Side-chain replacements in a minibinder against an AsnC family regulator

The binder covered a largely nonpolar surface of an AsnC family transcriptional regulator from the Terrabacteria group. This surface consisted of one face of a helix, a neighbouring strand and the adjoining loops, with a pair of charged residues at one end. All structures and binding effects described here were computed, and experiments would be needed to confirm them.

Target sequence: MVESILRILEDEGQCSAADLAERLGGDEAEIAAQLEALENDHVILGYRTLIDWEKIDEKRIYAFIEVKATPERGHGFDRLGDHIARFHEVHAVHLVSGTHDLNVIVHGKDLREVALFVSEKLAPLHGVNSTATSFILKSYKLEDRVIETESEDRRLSVTP

Starting binder, 63 residues: RTAYEERAEIQRRLLVELADESPDMTTEEVVTLWRILIGPGGHNLLSVDESRAAVAEYRRARQ

A model of the two together, with the target as the first chain:
Amino acid sequence: MVESILRILEDEGQCSAADLAERLGGDEAEIAAQLEALENDHVILGYRTLIDWEKIDEKRIYAFIEVKATPERGHGFDRLGDHIARFHEVHAVHLVSGTHDLNVIVHGKDLREVALFVSEKLAPLHGVNSTATSFILKSYKLEDRVIETESEDRRLSVTP
Amino acid sequence: RTAYEERAEIQRRLLVELADESPDMTTEEVVTLWRILIGPGGHNLLSVDESRAAVAEYRRARQ
Repeated sequence: MVESILRILEDEGQCSAADLAERLGGDEAEIAAQLEALENDHVILGYRTLIDWEKIDEKRIYAFIEVKATPERGHGFDRLGDHIARFHEVHAVHLVSGTHDLNVIVHGKDLREVALFVSEKLAPLHGVNSTATSFILKSYKLEDRVIETESEDRRLSVTP
Repeated sequence: RTAYEERAEIQRRLLVELADESPDMTTEEVVTLWRILIGPGGHNLLSVDESRAAVAEYRRARQ
């Protein structure tokens, strides 16, 4: 069934219709049609590889930005959220129930890129009252995957 | 070292990294950008004077 297809894809990533049919005991052509429909209907937004960029010495900076904003009559925060979502630097935008109105996650190649985004693009937006930025210094888990630090068991067994 | 001192030192290192990435900006421009980036209230653990000194010290060492 559709829920079972989606559960496998969420846990394992992209799978062929043949693999899904074998696992679910279904017809391959029928499952292929269901996948296409789910993608066309934007139930499946896409497929993405999870990468630990720190392990390959490629610097990527992620920052969490708390936004306080003035809601727009009749629209709340939707126009602002949609506007912020269009920036290339923005990885995610959420309306939240906390002391701030929007949470914005951005990425960049370095701190300067994030700083310039905040100063030139985000903070000046109409309706944005203030922003506060925290940089992600280390990630322990990403999208249900635990991120393993290089194993301490590879260390030589030497005591002082 | 207290937890406050550790967090302030982290911010100082990030500020120096911003300065390193912005050789075309004056010390005052970097400090201004830093303050906008981090945000108001208790979010920024560095005073303006501490921020200015950190950037100036870093840039002097690179001469």

In the starting model, the binder's first helix laid I10 against target L137, L14 and E17 against target L111, and L18 against target R112. Binder E21 and D24 met the charged end, at target D110 and R112. The binder's second helix placed L33 on target A115, I36 on target S119, and L37 between the target's helix and strand, and the binder's chain then ran along that strand. Each trial was compared with the reference, the best design up to that point.

Trial 1. G39S, in the loop after the binder's second helix, was expected to reduce affinity. The glycine had grazed target T131 and A132, whereas serine grazed only T131. Binder I38 lost its backbone hydrogen bond to target T133, and binder L37 and H43 lost contact with target V114 and A132, respectively. Glycine permits backbone angles that other residues resist, which may have helped the loop follow the strand.

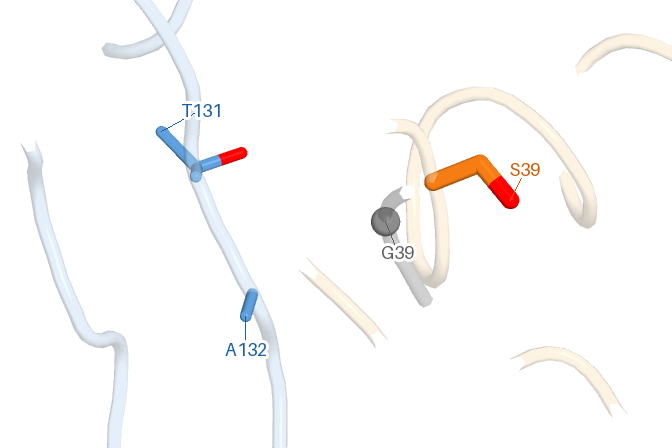
G39S beside target T131 and A132, with the old side chain in gray, the new one in orange and target residues in blue. Throughout, dashed lines are the polar contacts of just the one model drawn; the description keeps to bonds found in a majority of the models.

Trial 2. For the binder loop replacement S22E, a large reduction in affinity was expected. Serine had only brushed target R112. Although glutamate could in principle pair with that arginine, the variant could not be placed on the target with confidence, leaving the cause unclear.

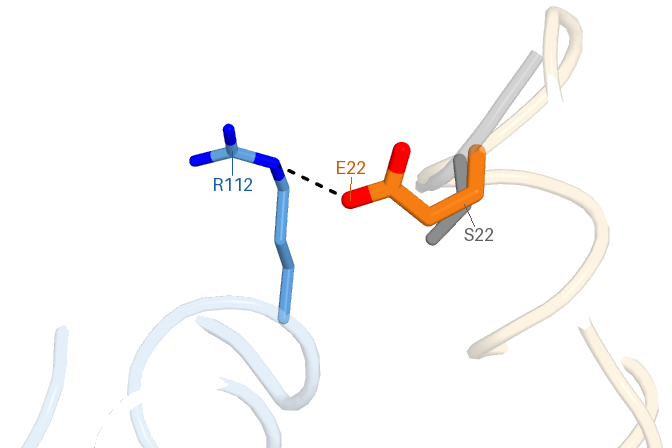
S22E with target R112.

Trial 3. L18H, in the first helix, was expected to reduce affinity sharply. Leucine had rested against target R112, whose long hydrocarbon stem offers a nonpolar surface. No reliable bound arrangement emerged with histidine, whose rigid, polar ring was perhaps a poor fit there.

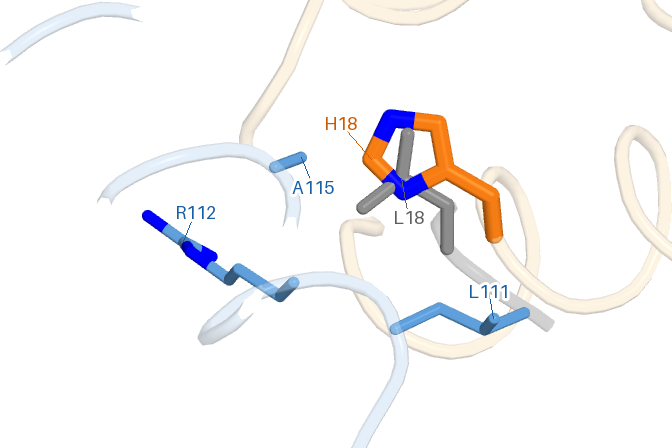
L18H with target L111, R112 and A115.

Trial 4. Together, E21M and D24Y were expected to lower affinity greatly. Binder E21, in the first helix, had hydrogen-bonded to the backbone of target L111 and R112, despite lying near the like-charged target D110. Methionine touched D110 and R112 but made none of those bonds. In the following binder loop, Y24 gave up the aspartate's salt bridge to target R112 and found no steady contact. Either loss could have been responsible.

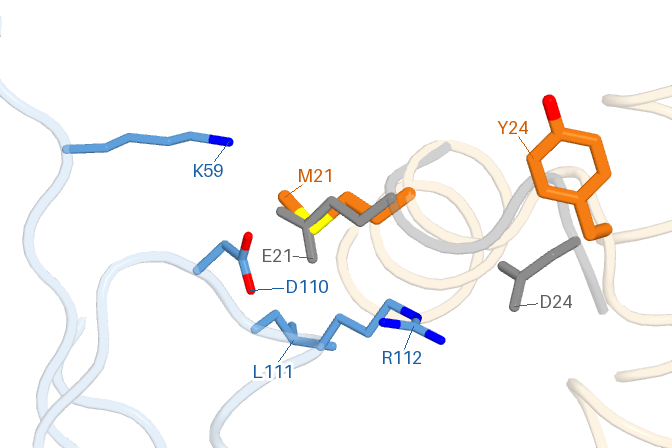
E21M and D24Y with target K59, D110, L111 and R112.

Trial 5. A steep fall in affinity was expected from L37R, in the second helix. Leucine had nestled among target V114, A115, V118, T133 and F135, and the arginine variant gave no dependable complex. A charged group was probably costly to bury in this mostly hydrophobic pocket.

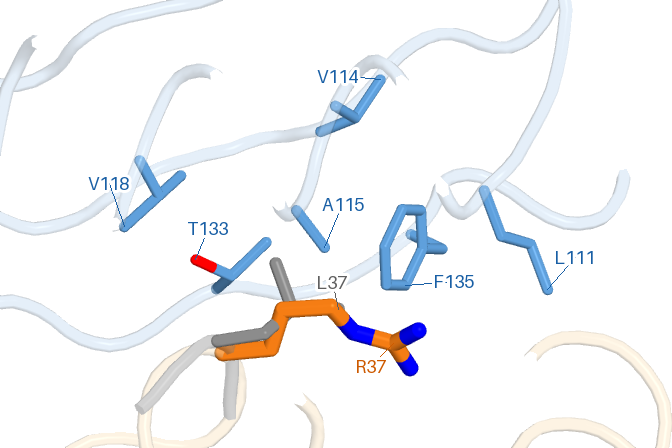
L37R with target L111, V114, A115, V118, T133 and F135.

Trial 6. S22Y was expected to reduce affinity by a wide margin. In place of serine's light touch on target R112, there was no trustworthy binding position to examine. As with glutamate, the larger side chain may have disturbed the binder's loop.

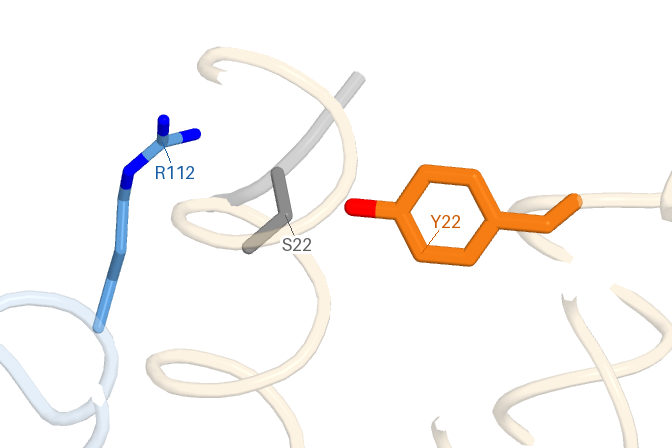
S22Y near target R112, with the variant laid onto the earlier design's pose.

Trial 7. E17Q, in the first helix, was expected to enhance affinity. Glutamine lay against target L111 just as glutamate had, while a hydrogen bond from the backbone of binder E21 to target R112 disappeared. The contacts did not explain the gain, though a neutral amide may be easier than a carboxylate to hold against leucine. This variant became the reference.

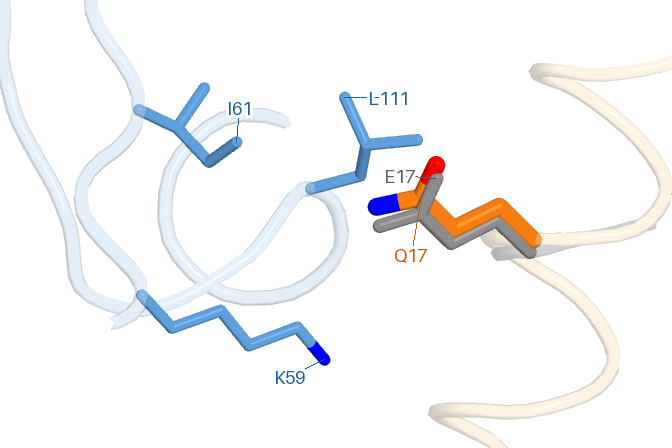
E17Q with target K59, I61 and L111.

Trial 8. With R35N in the second helix and G41P in the following loop, affinity was expected to rise. Neither position made steady contact with the target before or after, so any benefit was presumably indirect. Proline might have stiffened the loop, but the two effects could not be separated. Both replacements joined E17Q in the reference.

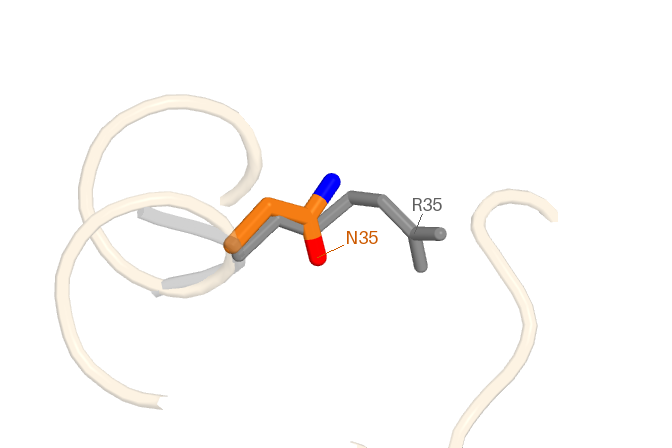
R35N, with no target residue close enough to be drawn.

Trial 9. The pair S22T and L37Q was expected to reduce affinity substantially. Binder T22 pressed more closely on target R112 than serine had. Binder Q37 hydrogen-bonded to the backbones of target A115 and T133 but no longer reached target V114. Although binder E21 regained its backbone bond to target R112, binder L18, I38 and H43 lost interactions with target R112, T133 and A132, respectively. The new polar bonds apparently did not compensate, and neither replacement could be blamed alone.

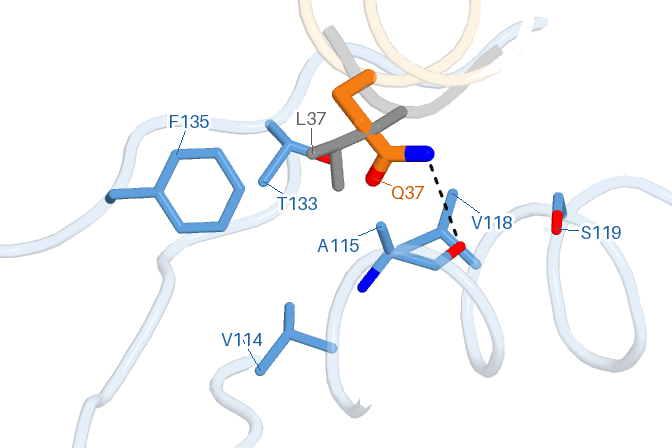
L37Q with target V114, A115, V118, S119, T133 and F135.

Trial 10. H43W, in the loop after the second helix, brought a large expected reduction in affinity. In the reference, histidine lay on target A132 and T133 and hydrogen-bonded to the T133 backbone. Tryptophan kept only the A132 contact, suggesting that its bulkier ring could not present a polar group to the strand in the same way.

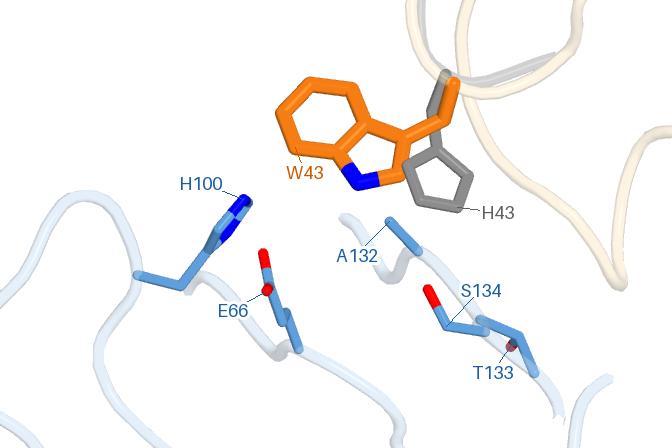
H43W with target E66, H100, A132, T133 and S134.

Trial 11. H43L was expected to reduce affinity severely. Leucine, whose side chain cannot hydrogen-bond, kept no steady target contact. The binder shifted, with its L18 and E21 leaving target L111 and its L33 leaving target L116. The histidine therefore seemed to help position the whole binder.

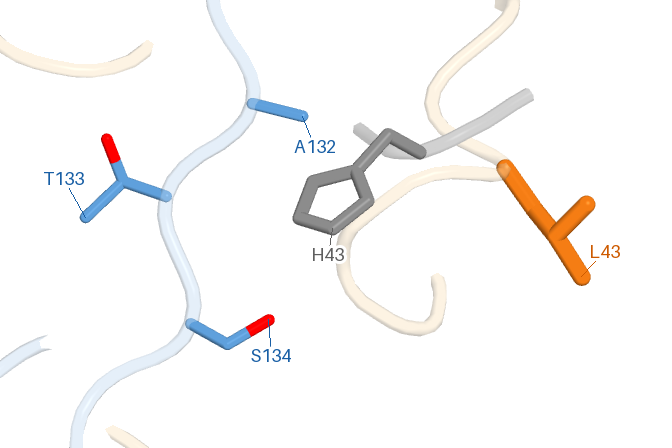
H43L with target A132, T133 and S134.

Trial 12. E21D was expected to leave affinity about the same. The shorter acid still lay against target D110 and bonded to the backbone of target L111, but lost the packing on L111 and the bond to the target R112 backbone. The remaining hydrogen bond may have sufficed. The reference kept E21.

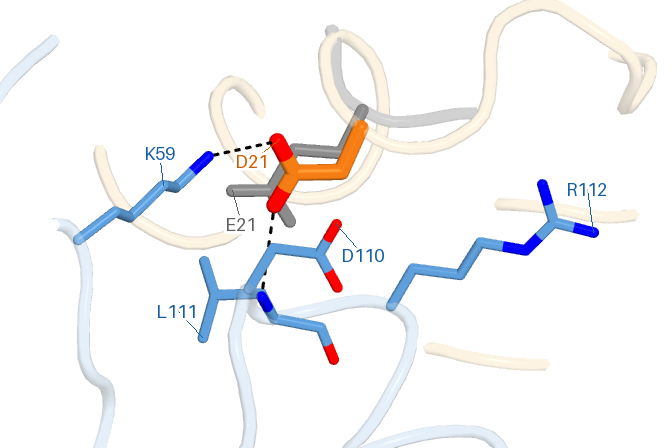
E21D with target K59, D110, L111 and R112.

Trial 13. Much lower affinity was expected when D24Q and M25W were combined in the loop between the binder's helices. Neutral Q24 only skimmed target R112, where aspartate had formed a salt bridge. Binder M25 had lightly touched target R112 and L116; tryptophan settled on L116, but binder L33 lost that same partner. The missing charge pair, the added bulk or both may have mattered.

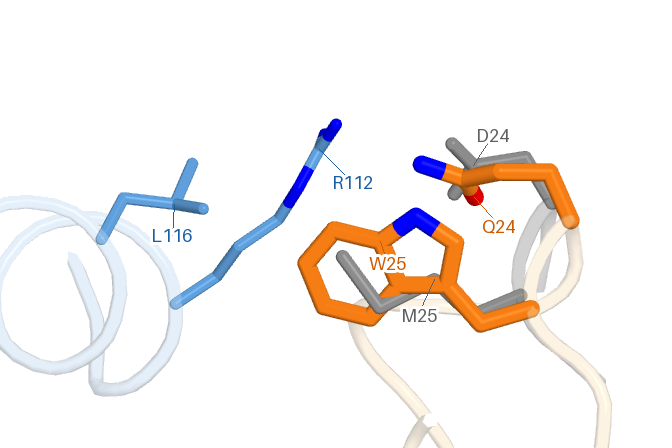
M25W and D24Q with target R112 and L116.

Trial 14. M25L with G39Q was expected to reduce affinity markedly. Binder L25 lost methionine's slight contacts, and binder Q39 merely grazed target T131, A132 and T133. As with G39S, binder L37 left target V114 and binder I38 lost its backbone bond to target T133. That resemblance implicated position 39 without clearing M25L.

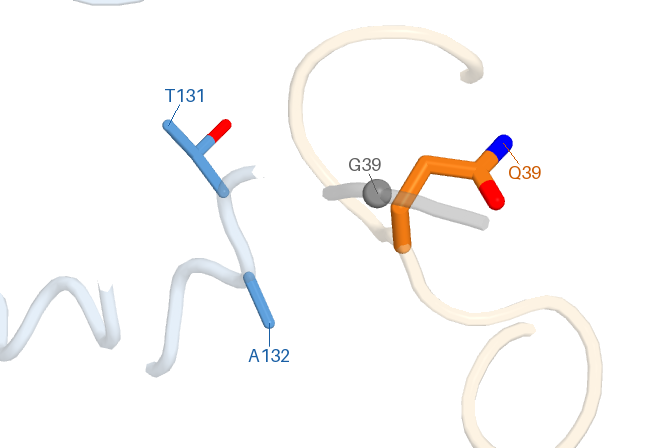
G39Q with target T131 and A132.

Trial 15. On its own, G39L was expected to cause a large drop in affinity. Leucine touched target T131 and A132 only lightly, as glycine had. Binder L37 lost its contact with target V114 and its backbone bond to target T133, and binder H43 came off target A132. Polar and nonpolar side chains at position 39 thus both appeared to unsettle their neighbours.

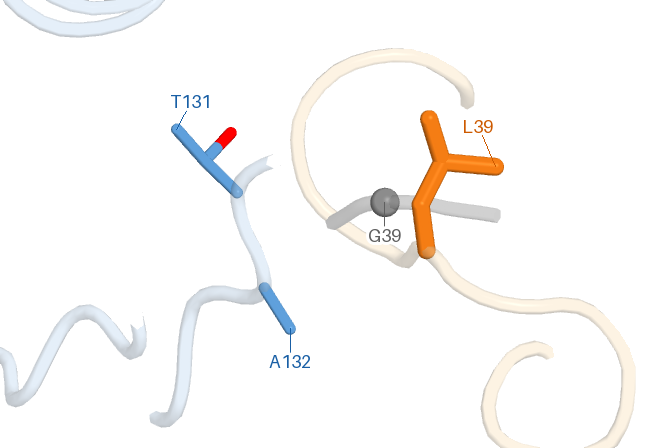
G39L with target T131 and A132.

Trial 16. Affinity was expected to fall far below that of the reference with S22K. Lysine lay against target R112, which serine had just brushed, and binder H43 gained a hydrogen bond to target S134. However, binder L18 and D24 lost their hold on R112, and binder L33 left target L116. Charge repulsion was possible, but crowding or a distorted loop better fitted the range of residues tried at position 22.

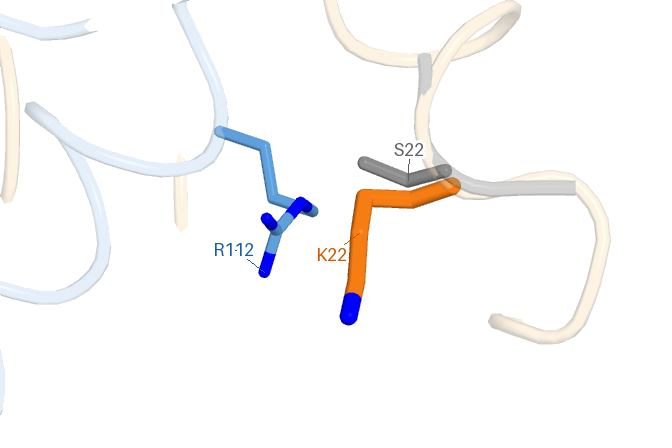
S22K with target R112.

Trial 17. E21D combined with M25D was expected to reduce affinity. Binder D21 behaved as it had alone. Binder D25 turned methionine's faint contacts into a salt bridge with target R112, which binder S22 now also packed against and hydrogen-bonded to. Yet binder D24 lost its own bridge, and binder L37 lost contact with target V118. Since E21D alone had changed little, M25D was the likelier cause, exchanging one salt bridge for another.

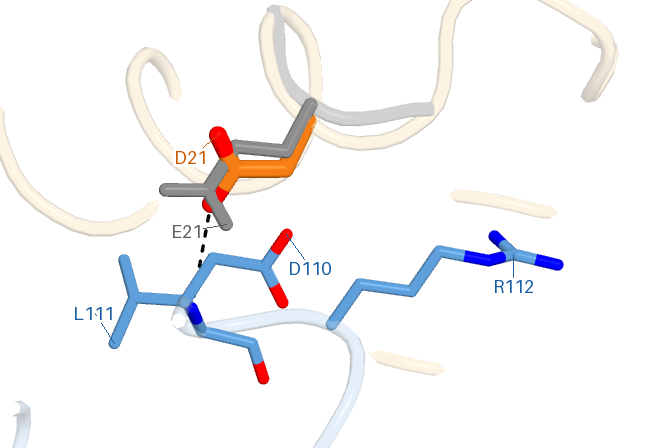
E21D with target D110, L111 and R112.

The best design overall was that of trial 8, carrying E17Q, R35N and G41P. Its interface was modelled with confidence, and it was expected to bind more tightly than the starting design.

Final binder: RTAYEERAEIQRRLLVQLADESPDMTTEEVVTLWNILIGPPGHNLLSVDESRAAVAEYRRARQ

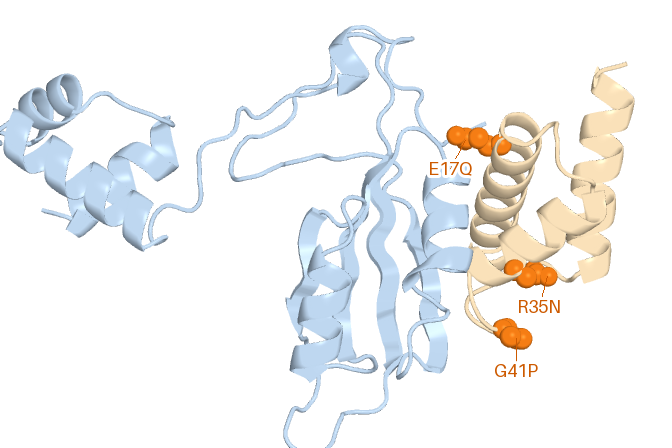
The final complex, with the target in pale blue, the binder in pale orange and the side chains that differ from the start as orange spheres.

The predictions favored a nonpolar core on this target: binder L37 in the pocket formed by target V114, A115, V118, T133 and F135, and binder L18 against target L111 and R112. Binder I10, L14, L33 and I36 extended that core but were not varied. Neutral glutamine was preferred to glutamate at binder position 17, and N35 with P41 was favored as a pair, without direct contact.

Around the core, the predictions favored an acid at binder position 21 to bond with the target L111 backbone, binder D24 opposite target R112, and the hydrogen bonds from binder H43 and the I38 backbone to target T133. They argued against polar or charged replacements of binder L18 and L37, larger residues at S22, any side chain at G39, and tryptophan or leucine at H43. Binder M25 was best left alone, although it was changed only in combinations.